User: The target is a class I SAM-dependent methyltransferase from the Rhizobium/Agrobacterium group.

Target sequence: MKLYESISFDEVHRNILDLLPEPPAAVLDIGAGSGRDAAALCVRGYVVTAVEPAKMLREEAARLHRELPIEWIEDSLPLLRRMGNRQFDLILISAVWMHLTKSTRRSAVHRLGRLLKPGGRVVVTFREGPADPIRAFSPVRLGEVLADSQSAGIQVIRQVEDPDRLERGKSQWTTVVLEKPL

Starting minibinder: MRSEAEIRRDYEEIRREILEAIALLERGDREAARERFLRIFRRLDEDPLLDYSDFREEMLELSRLFEALERR

This is the structural model for those sequences.
């Protein structure tokens, strides 16, 4: 059965589709939530590890996608302790970053650098802009991401701003792709 | 295709549902809160115009409260 998530994945992540590794490749999905991205990646032939710290979310997502060989793990940024010495070709972090503190974000970038294979990429998507009265989040400054990446020895290779597709509260989505040197 | 106003109304409704689930947990009505959580989860997963990430902090808090009650 084809999963609806594949179509939604291409639309949501249209700005980075050309940067995905050739499958099969090791992919880490951090803050996997309901598993929409993890499932879409799994259907595309990637070897997917999905990290979600919230037990009820993780258990329900695992049940929903139980026919897919997704590895579900309780773990979280910045330490990702359960990842140990594992390395990945792609790390996807969608809409998690704006909920981290500044110091946590800095620690996370350094940890991500160690979890990347040479030439591996991290895709971080986050919202920028003033607080929305319907939802609260801590604004992310792009300069902060750039500085943290430089300190961790990984390179920003793409930066794309995309208006909130619903134009809610002047927020916009930013996608940043980090790459570990060969 | 839903309008921006309709989607905003959906978001307001979902946020209200999350807050009610939290209130149910604070009152100790764990089963009612779980049923509401599952309905919210399914709604967010099944609707491509709704973005789970917009409710991440609230859903994490709800999950933490459930876990705390399980350990008591």
């Amino acid at each position: 059965m084809k999963l609806y998530e594949s179509i939604s994945f291409d639309e949501v992540h249209r700005n980075i589709l050309d940067l995905l590794p050739e499958p099969p490749a090791a992919v880490l999905d951090i803050g996997a939530g309901s598993g929409r991205d993890a499932a879409a990646l799994c259907v595309r032939g990637y070897v997917v590890t999905a990290v979600e710290p919230a037990k009820m979310l993780r258990e329900e997502a695992a049940r929903l996608h139980r026919e897919l060989p997704i590895e579900w793990i309780e773990d979280s940024l910045p330490l990702l302790r359960r990842m140990g010495n594992r390395q990945f070709d792609l790390i996807l972090i969608s809409a998690v970053w704006m909920h981290l503190t500044k110091s946590t974000r800095r620690s996370a970038v350094h940890r991500l650098g160690r979890l990347l294979k040479p030439g591996g990429r991290v895709v971080v998507t986050f919202r920028e802009g003033p607080a929305d009265p319907i939802r609260a989040f801590s604004p992310v400054r792009l300069g902060e991401v750039l500085a943290d990446s430089q300190s961790a020895g990984i390179q920003v290779i793409r930066q794309v701003e995309d208006p909130d597709r619903l134009e809610r509260g002047k927020s916009q989505w930013t996608t940043v792709v980090l790459e570990k040197p060969l | 295709m839903r309008s921006e106003a309709e989607i905003r109304r959906d978001y307001e409704e979902i946020r209200r549902e999350i807050l009610e689930a939290i209130a149910l947990l604070e009152r100790g009505d764990r089963e009612a809160a779980r049923e509401r959580f599952l309905r919210i989860f399914r709604r967010l997963d099944e609707d491509p115009l709704l973005d789970y990430s917009d409710f991440r902090e609230e859903m994490l808090e709800l999950s933490r409260l459930f876990e705390a009650l399980e350990r008591r």

Model: All structures and binding effects discussed here are computed predictions, not measurements.

User: I'm thinking about L38E, P48K and E67A for the binder. Worth it?

Model: Probably not; binding is predicted to fall sharply. In the starting binder, Leu38 rests against target Glu60, Pro48 against target Tyr4, and Glu67 hydrogen-bonds to the backbone of target Lys55. The candidate has no reliable pose, so its contacts are unknown. A glutamate at 38 could repel target Glu60, but any of the three mutations may contribute.

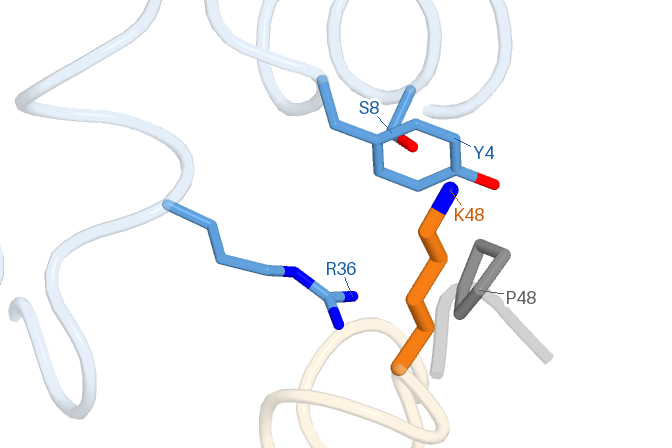
P48K is overlaid on the earlier pose, with the old side chain gray, the new one orange, and target Tyr4, Ser8 and Arg36 blue. Each close-up shows one of several predicted models, with close polar atoms joined by dashes; the text counts only contacts that most of the models share.

User: Would you expect I7N, Y52L and L60K to help this binder engage the target?

Model: No, they are predicted to hinder engagement greatly. Binder Ile7 has no steady contact, but Tyr52 lies against target Gly33 and Leu57, and Leu60 against target Ala54. The candidate cannot be placed with confidence. Removing an aromatic ring and introducing a charge may both suit these largely nonpolar contacts poorly.

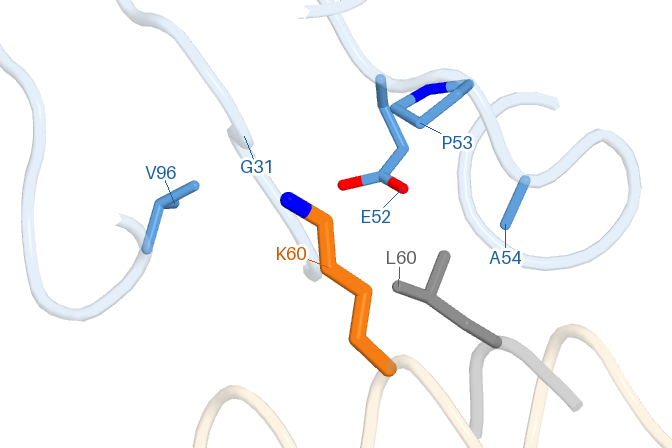
L60K is overlaid on the earlier pose near target Glu52, Pro53 and Ala54.

User: Any binding penalty from L49I and Y52F?

Model: None; they bring a predicted bonus. Binder Leu49 only grazes target Leu166, whereas Ile49 packs against it. Binder Phe52 keeps the tyrosine's contacts with target Gly33 and Leu57 and adds Ser34, suggesting that the ring does not need its hydroxyl. Either mutation could supply the gain, and both enter the baseline, the best design so far.

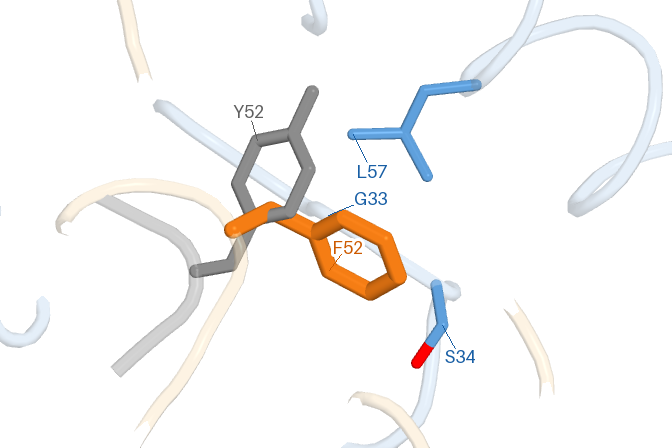
Y52F is shown with target Gly33, Ser34 and Leu57, with the old binder overlaid on the new pose.

User: Do F41I, P48F and E67D cost us anything in binding?

Model: Yes, some predicted binding is lost, so the baseline stays. Binder Phe41, on helix 2, spans target Ser34, Leu57, Glu60, Ala61 and Leu64; the smaller isoleucine misses the last two. Binder Phe48 finds target Ser8 and Glu11, but the shorter Asp67 only brushes target Lys55. The pose shifts, and helix 3 loses its packing against target Ala54. The lost contacts plausibly outweigh the new ones.

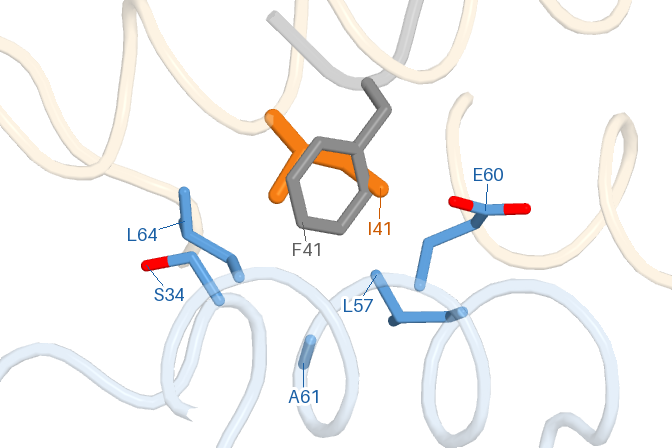
F41I is shown with target Ser34, Leu57, Glu60, Ala61 and Leu64.

User: Do I7W, F37N and L60F reduce binding to the target?

Model: Yes, they greatly reduce predicted binding. In the baseline, Phe37 covers target Met56 and Glu60, Leu60 meets target Pro53 and Ala54, and Ile7 skims target Leu166 and Arg168. No dependable pose emerges for the candidate. Asparagine probably replaces the nonpolar ring poorly, and the two larger side chains might crowd the interface.

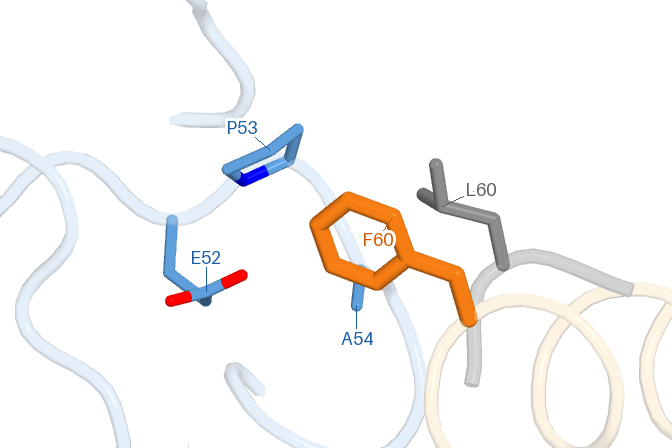
L60F is shown with target Glu52, Pro53 and Ala54.

User: Assume D45E and L60I are introduced. Is binding predicted to drop?

Model: No, it's predicted to stay about level, and the baseline is unchanged. Binder Glu45 keeps the aspartate's hydrogen bond to target Ser34 and reaches Leu64, but sits near the negative charge of target Glu5. Binder Ile60 gives up most of the leucine's contact with target Pro53 and Ala54, while binder Asp51 gains a salt bridge to target Arg36. These effects may cancel.

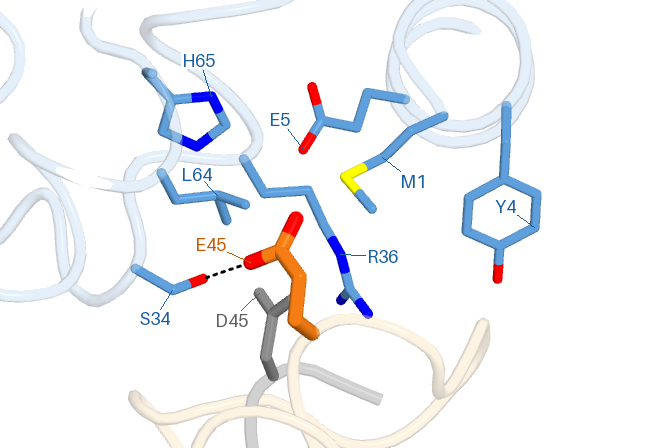
D45E is shown with target Glu5, Ser34, Arg36 and Leu64.

User: I'm considering L38Y, F41W and S63D. Worth it?

Model: Probably not; binding is predicted to fall. Each new side chain keeps its predecessor's partners: Tyr38 meets target Glu60, Trp41 covers the patch around target Leu57, and Asp63 hydrogen-bonds to the backbone of target Lys55 and Met56. Packing is lost between binder Phe37 and target Glu60, and between binder Asp45 and target Ser34, but the contacts don't clearly explain the decline.

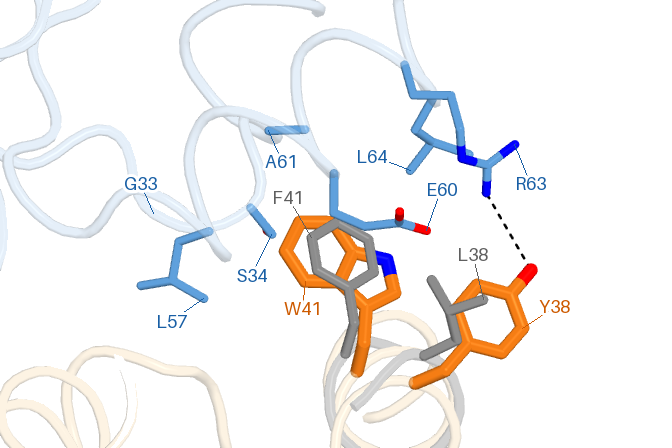
F41W and L38Y are shown with target Leu57, Glu60, Ala61 and Leu64.

User: Would you expect L38R, D45L and S53D to help the binder engage?

Model: Yes, they are predicted to help, and all three join the baseline. Binder Arg38 keeps the packing against target Glu60 and adds a salt bridge to it, despite target Arg63 nearby. Binder Leu45 trades the aspartate's hydrogen bonds for broad contact with target Glu5, Ser34, Arg36, Leu64 and His65, suggesting this site welcomes nonpolar bulk. Binder Asp53 rests against target Ala95, where serine makes a backbone hydrogen bond. The pose also shifts, and no single mutation can take the credit.

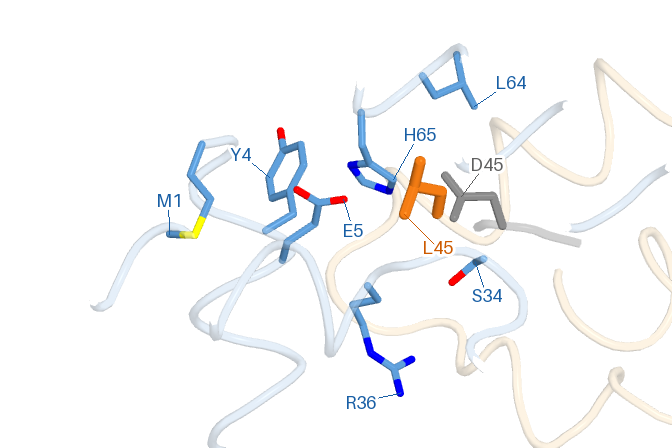
D45L is shown with target Glu5, Ser34, Arg36, Leu64 and His65.

User: Is there a binding penalty from E4P, E61R and S63A?

Model: None; the prediction is a bonus, making this candidate the baseline. Binder Pro4 grazes target Glu167, position 61 loses a faint contact with target Ile134, and Ala63 gives up the serine's hydrogen bond to the backbone of target Met56. Those changes don't explain a gain. It may be indirect, since binder Asp54 now lies against target Lys170 and hydrogen-bonds to Trp173.

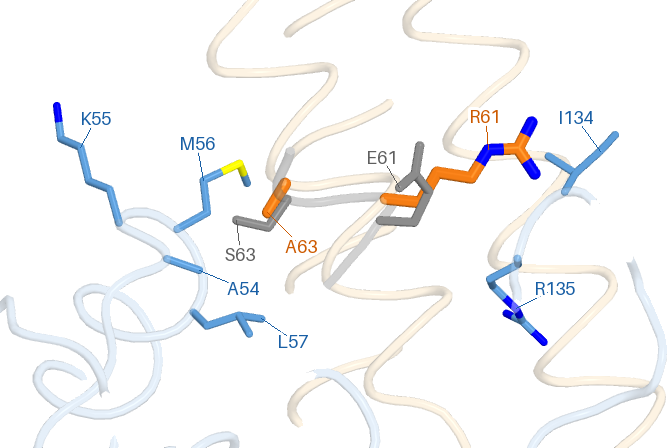
S63A and E61R are shown with target Lys55, Met56, Ile134 and Arg135.

User: Do L25A and E58P cost us any binding?

Model: Yes, a loss is predicted. Binder position 25 has no steady target contact either way, and position 58 loses only a light touch on target Arg135. Elsewhere, binder Ile7 loses target Arg168, and Leu45 loses target Glu5 and Ser34. Proline may distort helix 3, and alanine may loosen the binder's own packing, disturbing the interface from a distance.

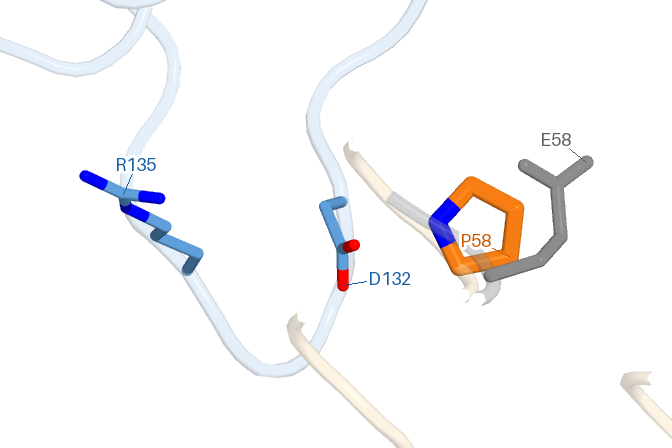
E58P is shown with target Asp132 and Arg135.

User: Do R38W, D53A and E67V reduce binding?

Model: Yes, the predicted reduction is large, with no trustworthy pose. In the baseline, Arg38 pairs with target Glu60, Asp53 sits against target Ala95 and Trp173, and Glu67 hydrogen-bonds to the backbone of target Lys55. Tryptophan cannot form that salt bridge, alanine offers less surface, and valine's side chain cannot hydrogen-bond, so each may contribute.

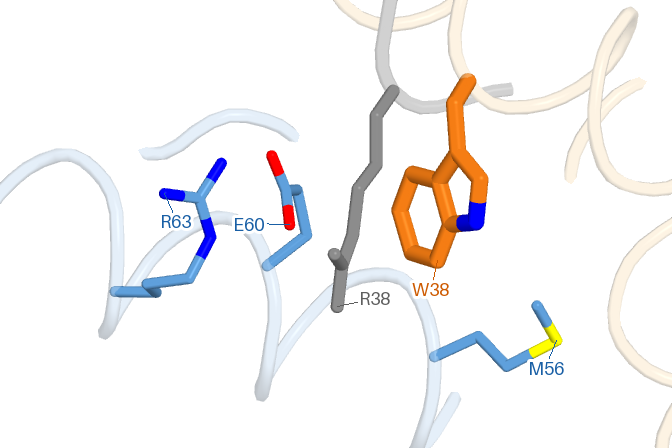
R38W is shown with target Met56, Glu60 and Arg63.

User: Suppose Y11W, D51Q and D53T are introduced. Is binding predicted to drop?

Model: Yes, it's predicted to drop steeply, and the candidate's placement is too uncertain to assign contacts. Binder Asp51, in the loop before helix 3, has a salt bridge to target Arg36 that neutral glutamine cannot reproduce. That is one plausible cause. Branched Thr53 might also fit poorly against target Ala95 and Trp173, while Trp11 adds bulk where tyrosine only skims target Lys170.

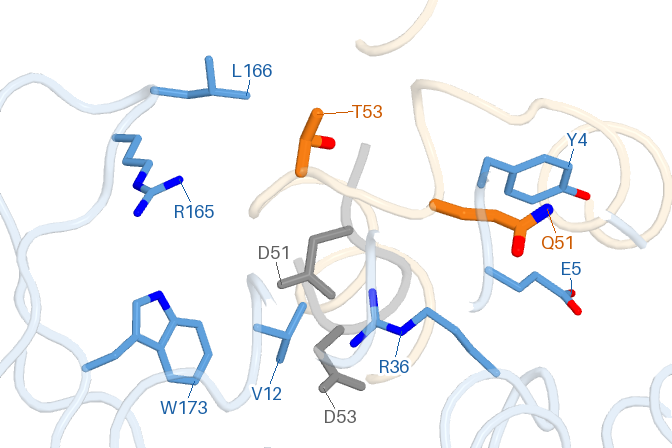
D51Q and D53T are shown with target Val12, Arg36 and Trp173.

User: What about D54A and R56N? Worth it?

Model: Probably not; binding is predicted to fall a long way. Binder Arg56 forms a salt bridge with target Glu52, hydrogen-bonds to the backbone of Gly31 and lies against Ala95. Asparagine, shorter and neutral, keeps just a trace of the last contact. Binder Ala54 loses the aspartate's contacts with target Lys170 and Trp173. Together, the two original residues appear to anchor helix 3.

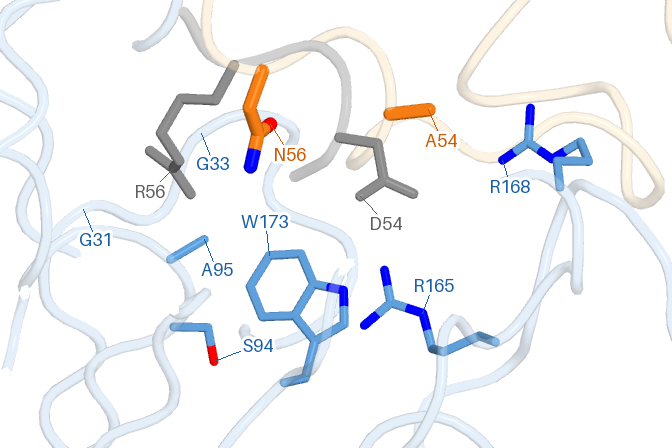
R56N and D54A are shown with target Gly31, Ala95, Arg168 and Trp173.

User: Would you expect R38K, P48R and D51F to help engagement?

Model: No, they are expected to hinder it severely. Binder Lys38 stays positive but hardly reaches target Glu60. Binder Arg48 meets target Glu5 in place of the proline's partners, Tyr4 and Ser8. Binder Phe51 lies against target Val12 and Arg36 without the aspartate's charge pairing. The pose shifts, and the new packing seemingly cannot make up for losses that include two salt bridges.

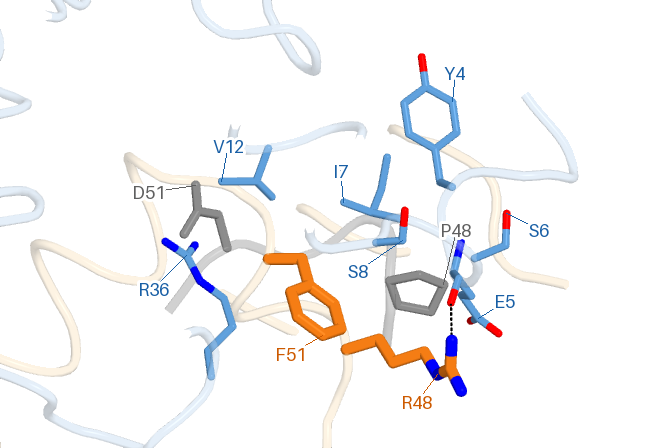
D51F and P48R are shown with target Tyr4, Glu5, Ser8, Val12 and Arg36.

User: Any binding penalty from R56E, E57D and E67Q?

Model: Yes, a penalty is predicted, so the baseline stands. Binder Glu56 replaces the salt bridge to target Glu52 with a like charge, a likely source of repulsion. Binder Asp57 keeps the glutamate's polar bonds to target His99, Arg127 and Arg135, but loses packing on Phe137 and others and approaches the target's negative Asp132. Binder Gln67 loses the hydrogen bond to target Lys55.

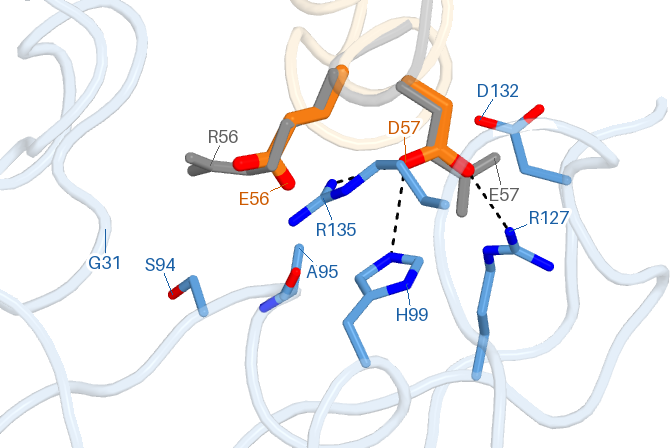
E57D and R56E are shown with target His99, Arg127, Asp132 and Arg135.

User: Which design is best overall, and what does this target want from a binder?

Model: The best carries E4P, L38R, D45L, L49I, Y52F, S53D, E61R and S63A. It is predicted to bind far better than the start, with a confidently modelled interface.

Its sequence: MRSPAEIRRDYEEIRREILEAIALLERGDREAARERFRRIFRRLLEDPILDFDDFREEMLRLARLFEALERR

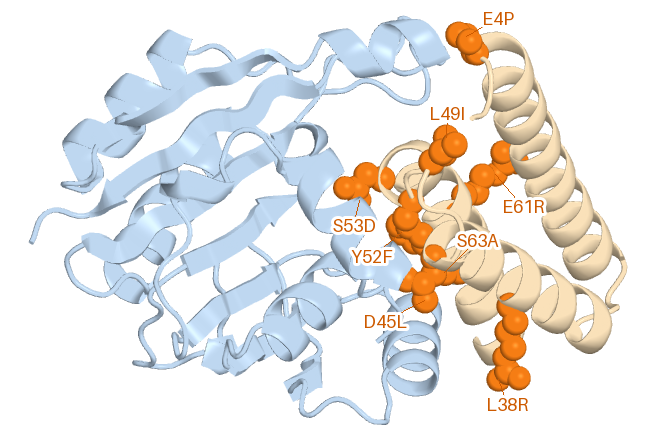
The whole complex is shown with the target pale blue, the binder pale orange, and side chains that differ from the start as orange spheres.

The predictions favor a nonpolar center: binder Phe37, Phe41, Phe52 and Leu60 around target Leu57, binder Phe66 on target Met56, and binder Leu45 reaching target Leu64 and His65. In the binder's loop, they favor keeping Pro48 against target Tyr4.

Around that center, they favor matched charges with enough reach. Binder Arg38 and Arg56 pair with target Glu60 and Glu52, binder Asp51 with target Arg36, and binder Glu57 with target Arg127 and Arg135. Binder Asp53 and Asp54 meet target Trp173, and binder Glu67 holds the backbone of target Lys55.

Because the mutations come in groups, each positional preference is an inference. With that limit, the predictions argue against removing those salt bridges, placing acidic side chains opposite target Glu52 or Glu60, giving up the binder's aromatic rings at 37, 41 or 52, and putting proline inside helix 3.